# Reading a nanobody interface, mutation by mutation

The surface this nanobody covers has two parts: a helical face near the target's N-terminus, met mainly by CDR1 and CDR2, and a C-terminal strand that pairs with CDR3. The target is a winged helix-turn-helix domain-containing protein from Oscillospiraceae. All structures and binding effects here come from computation, not experiment.

Target sequence: MNERETQKKIILEHLTAGEKLTPADAFRLTGSTRLSARIYDLRRDGYVINTEMITVRNRFGRTATVAQYSMEANSIEQVQ

Starting nanobody: QVQLVESGGGSVQAGGSLRLSCAASGVTYERLPMGWFRQAPGKQREFVAAITWSTGSTYYADSVKGRFTITRDNAKNTMYLQMDSLKPEDTAVYYCNAVFLSSSGRLLQYWGQGTQVTVSS

Computed backbone of the complex, before any changes:
């Protein structure tokens, strides 16, 4: 499995676990800064992934708007 | 057919400990996260803890952080929930949950039948 596919799987697993992921979260998990590219790949594979833009502040009062990605629990097929 | 079997539930006094197990059998698909949910009478089912197989990352509801520990044994397809410093509000049916990735890319979620945990004051 190549690095791109490994990163996709890690991101998919954490979204499946109900975690909401920002680029900083994904970097911590995979070492990669390319979360939006992996989300694009996952959406092409057919996964329903939501984007919410959130505002974060650093300790110096500066703000940034970042994407936060999530997967709804109801989008996972229940098998008994 | 995948089956999830919980064990380790029971009755304990407040401040006590219990250890839950969830064994998965019939696993033929790629494993994604496993976890625990709980449901008290009259309440919605709530998330308790999860563990990822890819990174071993653990995730806990705020109400259990510092008291519960989730671990896994990949060779046995089993995960565990160590519950310490139990409180009456932890009383619930605890459900094992697992998600698998089929060869066609479908996310398939399985639930166990549940195990009762009762914490007396």
């Amino acid at each position: 499995m190549n690095e791109r596919e490994t990163q996709k799987k890690i991101i998919l697993e954490h979204l499946t676990a109900g975690e909401k992921l920002t680029p900083a979260d994904a970097f911590r998990l995979t070492g990669s800064t390319r979360l939006s590219a992996r989300i694009y790949d996952l959406r092409r594979d057919g996964y329903v992934i939501n984007t919410e833009m959130i505002t974060v502040r650093n300790r110096f009062g500066r703000t940034a708007t970042v994407a936060q990605y999530s997967m709804e629990a109801n989008s996972i097929e229940q098998v008994q | 057919q995948v089956q999830l079997v919980e064990s380790g539930g029971g009755s304990v006094q407040a401040g006590g400990s219990l250890r839950l197990s969830c064994a998965a059998s019939g696993v033929t698909y790629e494993r994604l996260p496993m976890g625990w949910f709980r449901q008290a009478p009259g309440k919605q089912r709530e998330f308790v803890a999860a563990i990822t197989w890819s990174t071993g990352s653990t995730y806990y509801a705020d109400s259990v952080k510092g008291r519960f520990t989730i671990t896994r044994d990949n060779a046995k397809n089993t995960m565990y929930l160590q519950m310490d410093s139990l409180k009456p509000e932890d009383t619930a049916v605890y459900y094992c949950n697992a998600v698998f990735l089929s060869s066609s890319g479908r996310l398939l979620q399985y639930w166990g039948q549940g195990t009762q945990v009762t914490v007396s004051s």

Numbering runs sequentially along each chain, without an antibody numbering scheme. Mutations are always in the binder. Each candidate is built on and compared with the working design, the best one so far.

## 1. p.Leu32Ala and p.Arg106Met

Introduced into the starting design, this pair produces a large loss in predicted binding. Leu32 in CDR1 rests against target Glu13, and Arg106 in CDR3 forms a salt bridge with target Glu77. Alanine offers less surface and methionine no charge, but the complex is too uncertain to assign blame.

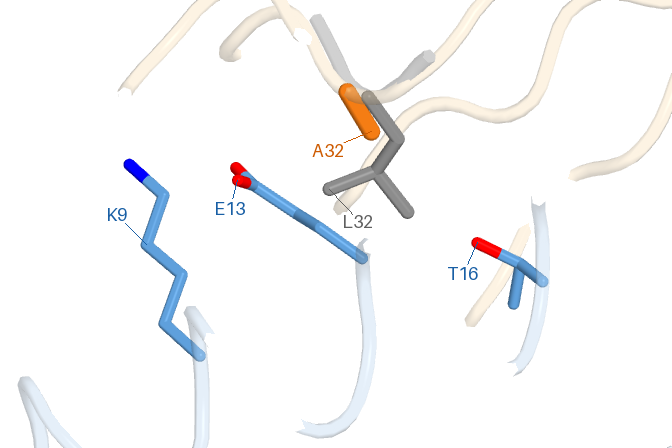
p.Leu32Ala near target Lys9, Glu13 and Thr16, with the old side chain gray, the new one orange and target residues blue. In every panel, a dashed line is a polar contact in that particular model; some don't hold up in repeat predictions, and the text doesn't count them.

## 2. p.Glu30Val and p.Thr52His

When these mutations enter the working design, predicted binding is greatly weakened. Valine cannot keep CDR1 Glu30's salt bridge to target Lys9, and histidine may crowd the spot where CDR2 Thr52 meets target Glu13 and His14. No dependable placement emerges to check either idea.

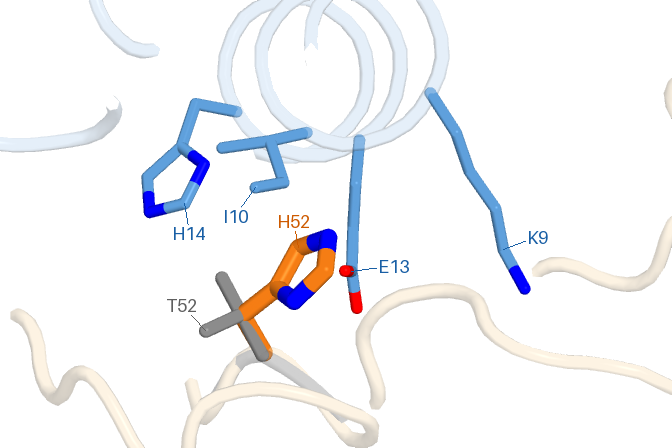
p.Thr52His, overlaid on the earlier pose, near target Lys9, Ile10, Glu13 and His14.

## 3. p.Ser54Pro and p.Thr55Val

Binding-wise, this variant is predicted to be severely impaired. In CDR2, Ser54 hydrogen-bonds to target Glu13 through backbone and side chain, while Thr55 bonds to target His14. Proline has no backbone NH and neither replacement has a hydroxyl, which may explain why the model cannot settle on a complex.

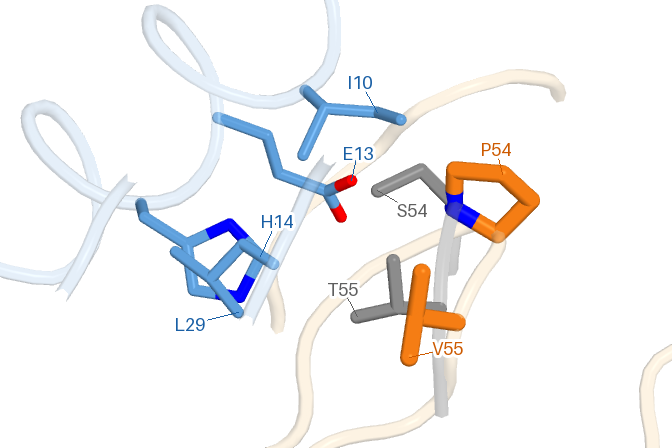
p.Ser54Pro and p.Thr55Val, overlaid on the earlier pose, near target Ile10, Glu13, His14 and Leu29.

## 4. p.Tyr59Asn and p.Leu107Tyr

The model estimates that this pair sharply diminishes binding. Tyr59 in CDR2 lies against target Glu19, and Leu107 in CDR3 nestles among target Leu12, Tyr47, Met71 and Ile76. Asparagine may fall short, or tyrosine overfill that largely hydrophobic pocket; the new arrangement is unresolved.

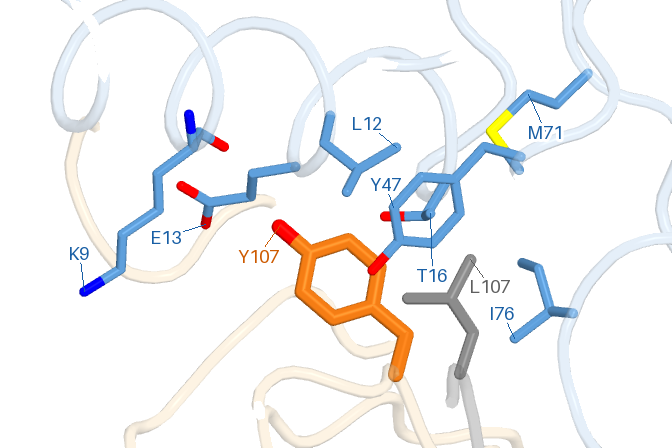
p.Leu107Tyr amid target Leu12, Thr16, Tyr47, Met71 and Ile76.

## 5. p.Gly105Ser and p.Gln109Arg

With these CDR3 mutations, predicted binding is up against the working design. Ser105 keeps glycine's backbone hydrogen bond to target Tyr47. Arg109 preserves the backbone pairing with target Glu77 and Val79, gives up glutamine's hydrogen bond to Gln78, and adds contact with Ile76. Binder Leu107 also gains target Thr16 as Val99 loses it.

Arginine's long aliphatic stem plausibly suits isoleucine, though neither mutation is tested alone. Both carry forward.

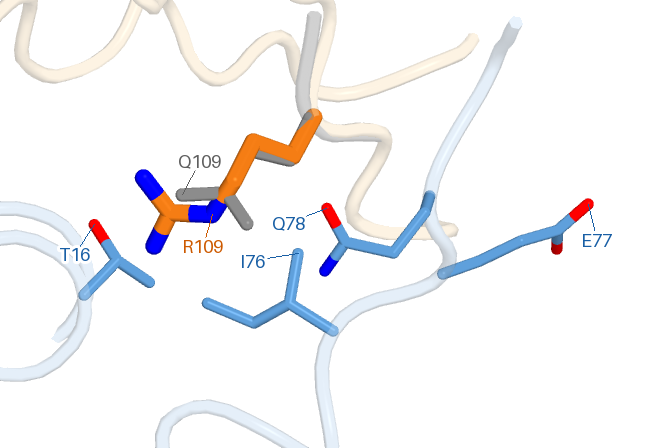
p.Gln109Arg beside target Thr16, Ile76, Glu77 and Gln78.

## 6. p.Ser105Phe and p.Arg109Thr

Between this pair and the working design, predicted binding strongly favors the working design. Phenylalanine adds bulk where Ser105 bonds to target Tyr47, and threonine probably cannot match Arg109's reach across target Ile76 and Gln78. The variant's own contacts cannot be read reliably.

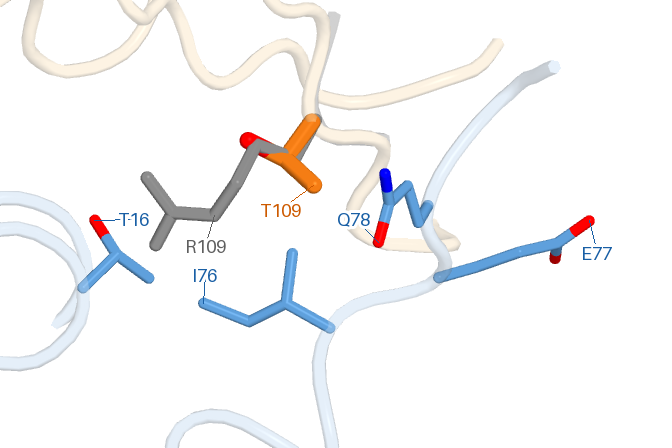
p.Arg109Thr beside target Thr16, Ile76, Glu77 and Gln78.

## 7. p.Leu107Ile

Introduced alone, this mutation produces a loss in predicted binding. Isoleucine keeps all of leucine's partners, while binder Thr55 and Ser57 lose interactions with target His14. Branching nearer the backbone may shift how the nanobody sits, but the local contacts do not explain the loss.

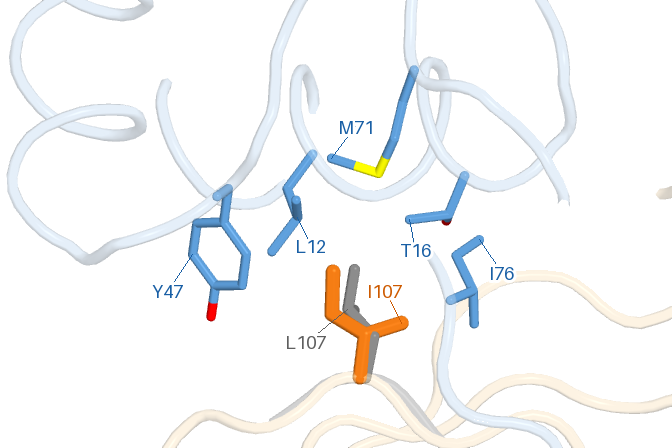
p.Leu107Ile amid target Leu12, Thr16, Tyr47, Met71 and Ile76.

## 8. p.Thr55Arg and p.Arg109Tyr

When this pair is introduced, predicted binding is much weaker. A long cation replaces Thr55's hydroxyl at target His14, and a rigid ring replaces flexible Arg109 along target Ile76 and Gln78. Without a trustworthy structure, either remains suspect.

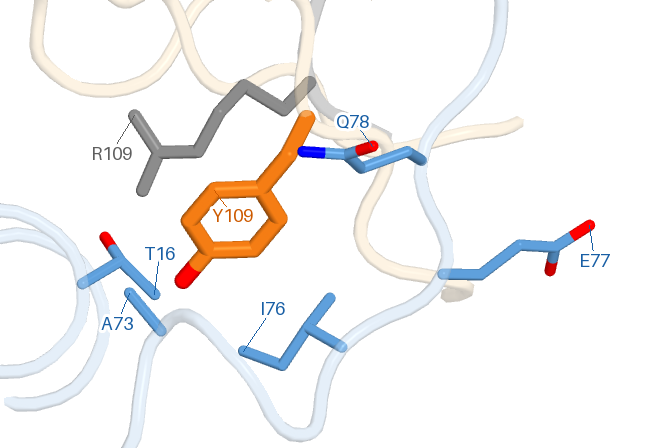
p.Arg109Tyr near target Thr16, Ala73, Ile76, Glu77 and Gln78.

## 9. p.Leu107Phe

In predicted binding, this variant is badly impaired. The model no longer places the binder convincingly. Since this is the only mutation, hydrophobicity alone appears insufficient: the pocket around target Tyr47, Met71 and Ile76 probably lacks room for a ring.

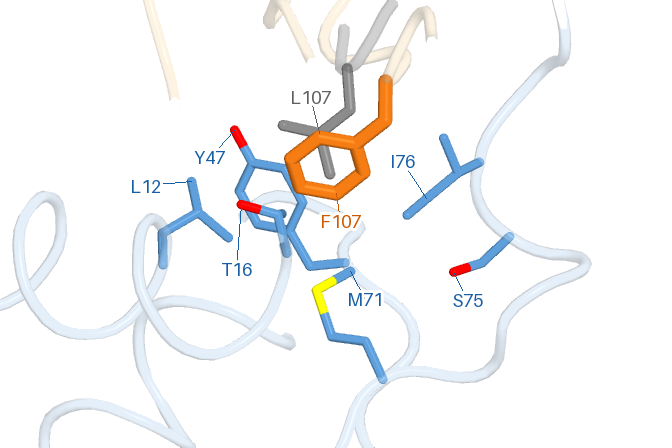
p.Leu107Phe amid target Leu12, Thr16, Tyr47, Met71 and Ile76.

## 10. p.Thr52His and p.Tyr110Arg

By the model's estimate, these mutations greatly diminish binding. His52 keeps threonine's contacts and adds a hydrogen bond to target Glu19, while CDR3 Arg110 touches target Val79 as tyrosine does. However, binder Thr55 and Ser57 disengage from target His14. Histidine may displace its neighbors, or arginine may cover valine poorly.

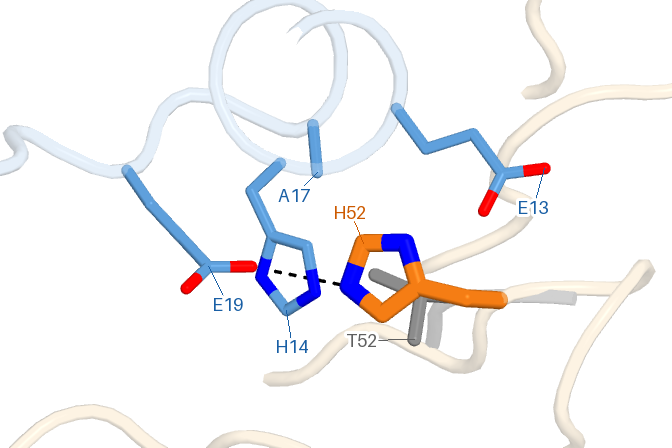
p.Thr52His near target Glu13, His14, Ala17 and Glu19.

## 11. p.Thr55Phe and p.Leu107Asp

With this pair on the binder, predicted binding is far down, and no credible complex forms. Phenylalanine cannot reproduce Thr55's hydrogen bond to target His14. Aspartate would bury a charge in Leu107's hydrophobic pocket, which seems the likelier problem.

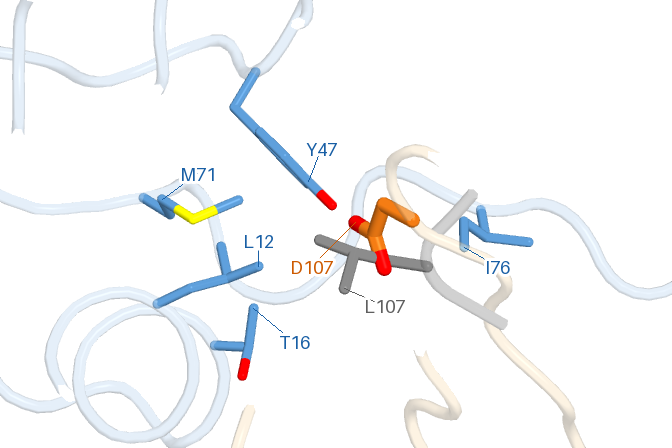
p.Leu107Asp amid target Leu12, Thr16, Tyr47, Met71 and Ile76.

## 12. p.Ser54Thr

Against the working design, this variant has the advantage in predicted binding. Threonine retains both of serine's hydrogen bonds to target Glu13 and newly touches target Ile10. Binder Leu32, Thr55 and Val99 also gain contacts with target Lys9, Ile10 and Thr16, respectively.

The extra methyl apparently adds hydrophobic contact without sacrificing the hydroxyl. Thr54 joins the working design.

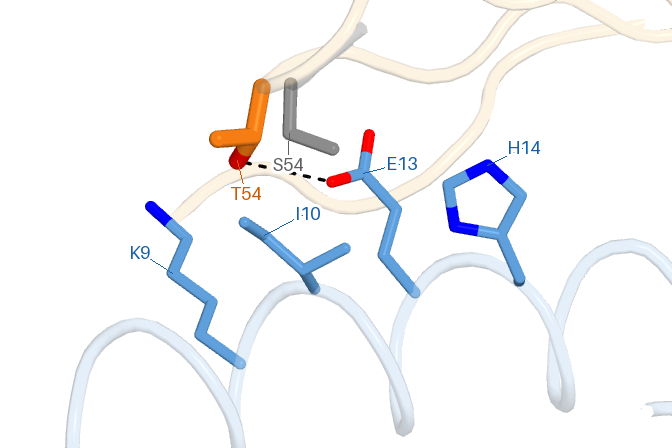
p.Ser54Thr beside target Lys9, Ile10, Glu13 and His14.

## 13. p.Val99Arg and p.Leu108Asn

Together, these CDR3 mutations produce a large loss in predicted binding. Val99 touches target Thr16, and Leu108 lies across target Glu77 and Val79. Polar replacements may spoil those snug contacts, though the resulting geometry is too doubtful to tell.

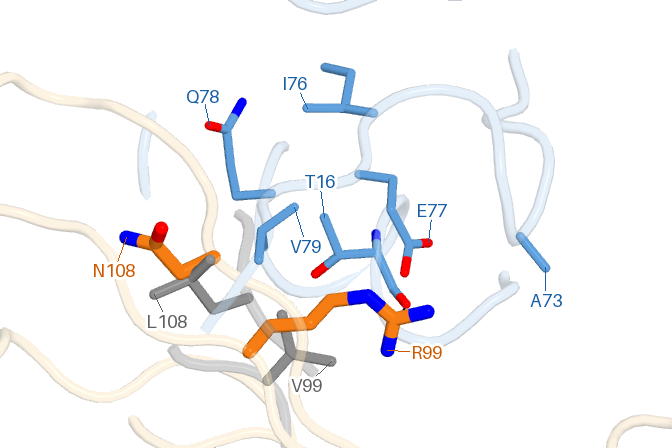
p.Val99Arg and p.Leu108Asn near target Thr16, Ile76, Glu77 and Val79.

## 14. p.Trp53Lys and p.Leu107Ile

When both are introduced, predicted binding is greatly weakened. Lys53 keeps tryptophan's backbone bond to target Glu13, and Ile107 keeps its pocket partners, yet contacts with target Lys9 and His14 drop away elsewhere. Isoleucine alone costs less in candidate 7, hinting that tryptophan helps support CDR2.

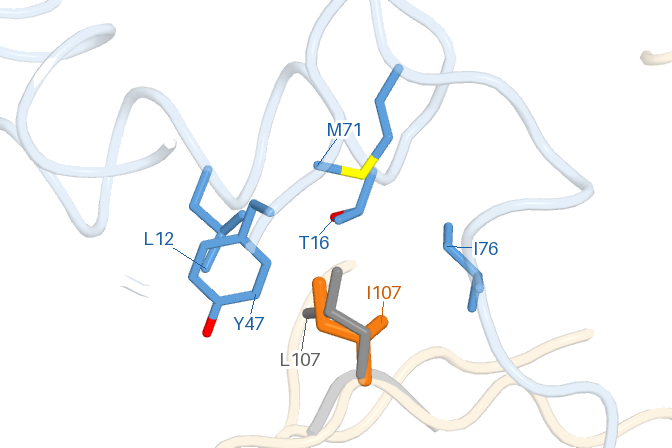
p.Leu107Ile amid target Leu12, Thr16, Tyr47, Met71 and Ile76.

## 15. p.Thr52Asn and p.Tyr59His

Binding-wise, this variant is predicted to be impaired. Asn52 adds hydrogen bonds to target Glu13 and His14. His59 still reaches target Glu19 but loses the hydrogen bond and contact that Tyr59 by now makes with His14. Binder Leu32 and Thr55 also shed contacts, so the new bonds apparently fail to compensate.

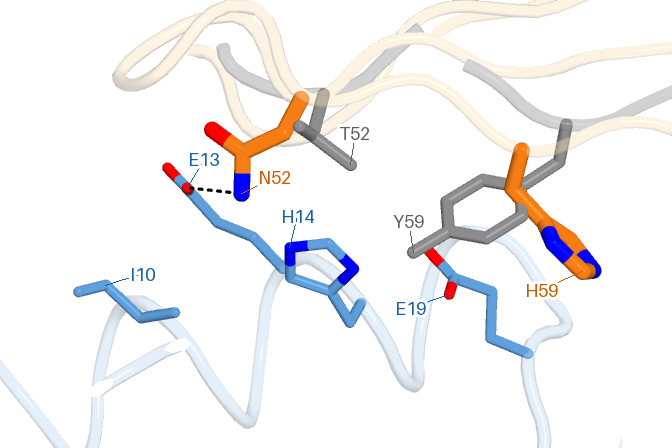
p.Thr52Asn and p.Tyr59His near target Ile10, Glu13, His14 and Glu19.

## 16. p.Thr55Tyr and p.Leu101Met

The model estimates that this pair leaves binding essentially unchanged, so it is not kept. Tyr55 retains threonine's contact with target Ile10 but loses His14. In CDR3, Leu101's contact with target Tyr47 gives way to methionine grazing Leu12 and Tyr47. Position 55 evidently can hold a ring, and its bond to His14 looks dispensable.

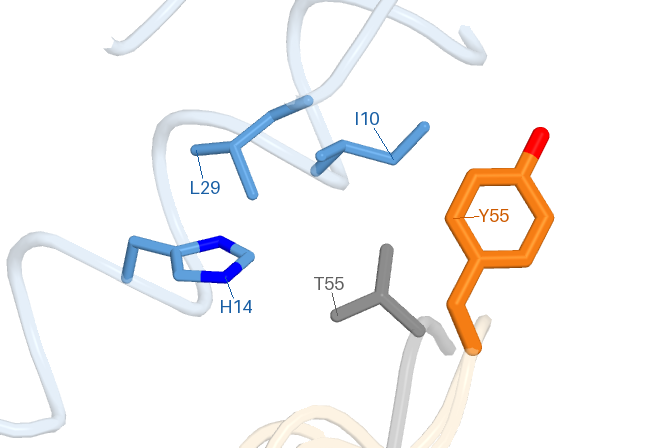
p.Thr55Tyr near target Ile10, His14 and Leu29.

## 17. p.Leu107Ala

With this mutation, predicted binding is about flat, and leucine stays. Alanine still touches target Tyr47 and Ile76 and gains a backbone bond to Tyr47, but loses Leu12, Thr16, Met71 and the Glu77 pairing.

Elsewhere, binder Leu32, Phe37 and Ala50 gain target Leu12, Ala73 and Ala17, respectively, while CDR2 loses some contacts. The nanobody seems to resettle, suggesting that an underfilled pocket is easier to accommodate than an ill-fitting side chain.

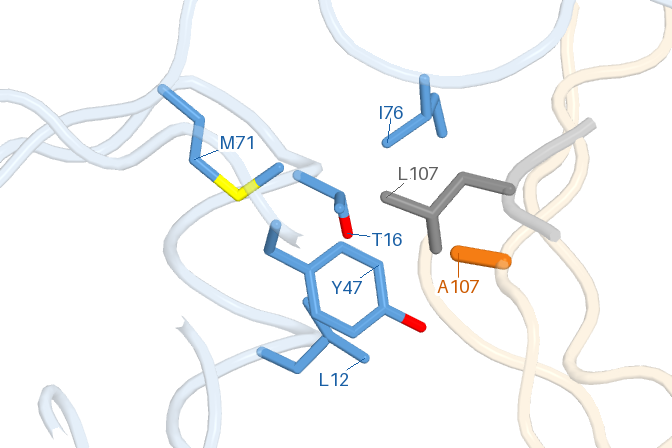
p.Leu107Ala amid target Leu12, Thr16, Tyr47, Met71 and Ile76.

## 18. p.Pro33Asn and p.Ser57Thr

Compared with the working design, this pair has the advantage in predicted binding. In CDR1, Pro33 only rests against target Glu13, Thr16 and Ala17; asparagine keeps Ala17 and hydrogen-bonds to Thr16 and the Glu13 backbone. In CDR2, Thr57 preserves serine's bond to target His14 and adds nonpolar contact with His14 and Leu29.

Either gain could outweigh binder Leu107 losing target Leu12. Both mutations are kept.

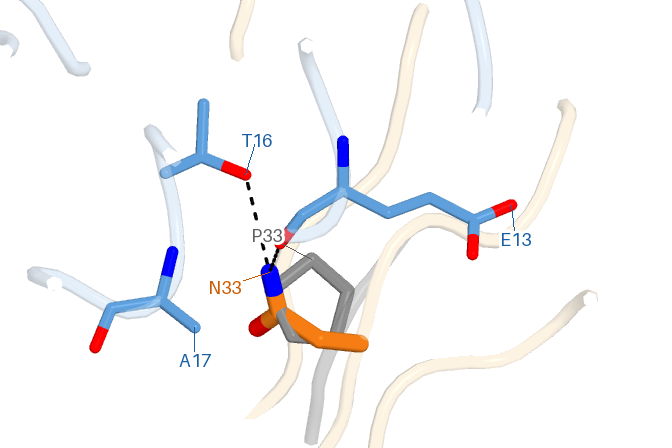
p.Pro33Asn beside target Glu13, Thr16 and Ala17.

## The resulting design

Candidate 18 is best overall, carrying p.Pro33Asn, p.Ser54Thr, p.Ser57Thr, p.Gly105Ser and p.Gln109Arg. Its interface is confidently modelled, and its predicted binding is far better than the starting design's.

Final sequence: QVQLVESGGGSVQAGGSLRLSCAASGVTYERLNMGWFRQAPGKQREFVAAITWTTGTTYYADSVKGRFTITRDNAKNTMYLQMDSLKPEDTAVYYCNAVFLSSSSRLLRYWGQGTQVTVSS

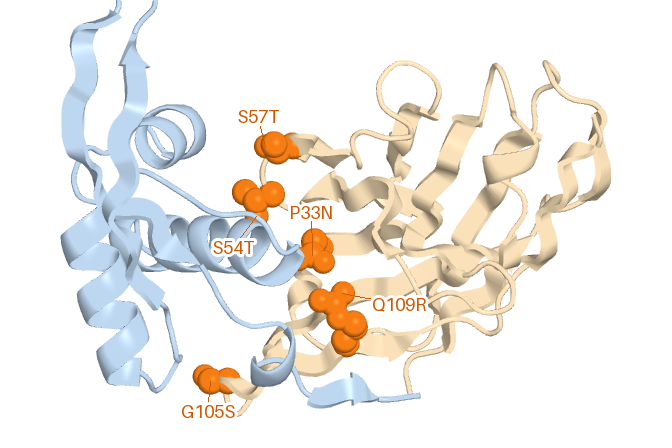
The final complex, with the target pale blue, the binder pale orange and side chains that differ from the start as orange spheres.

## What this target wants

On the helix, the predictions favor compact hydrogen-bonding side chains around target Glu13, His14 and Thr16: threonine at binder positions 52, 54 and 57, and asparagine at 33. Keep Trp53, and keep Tyr59 against target His14 and Glu19. Position 55 looks more forgiving.

Along the strand, they favor binder Leu107 and Arg109 pairing through their backbones with target Glu77 and Val79, with Arg106 supplying a salt bridge, Leu108 and Tyr110 covering Val79, and a small residue at 105. Position 107 suits leucine and tolerates alanine; avoid rings, isoleucine and probably charge there, and be wary of enlarging position 52.

Of the retained mutations, only p.Ser54Thr is tested alone, so the other preferences it sits beside are less certain. Its lesson is the clearest the predictions offer: keep an existing hydrogen bond and add a little nonpolar surface next to it.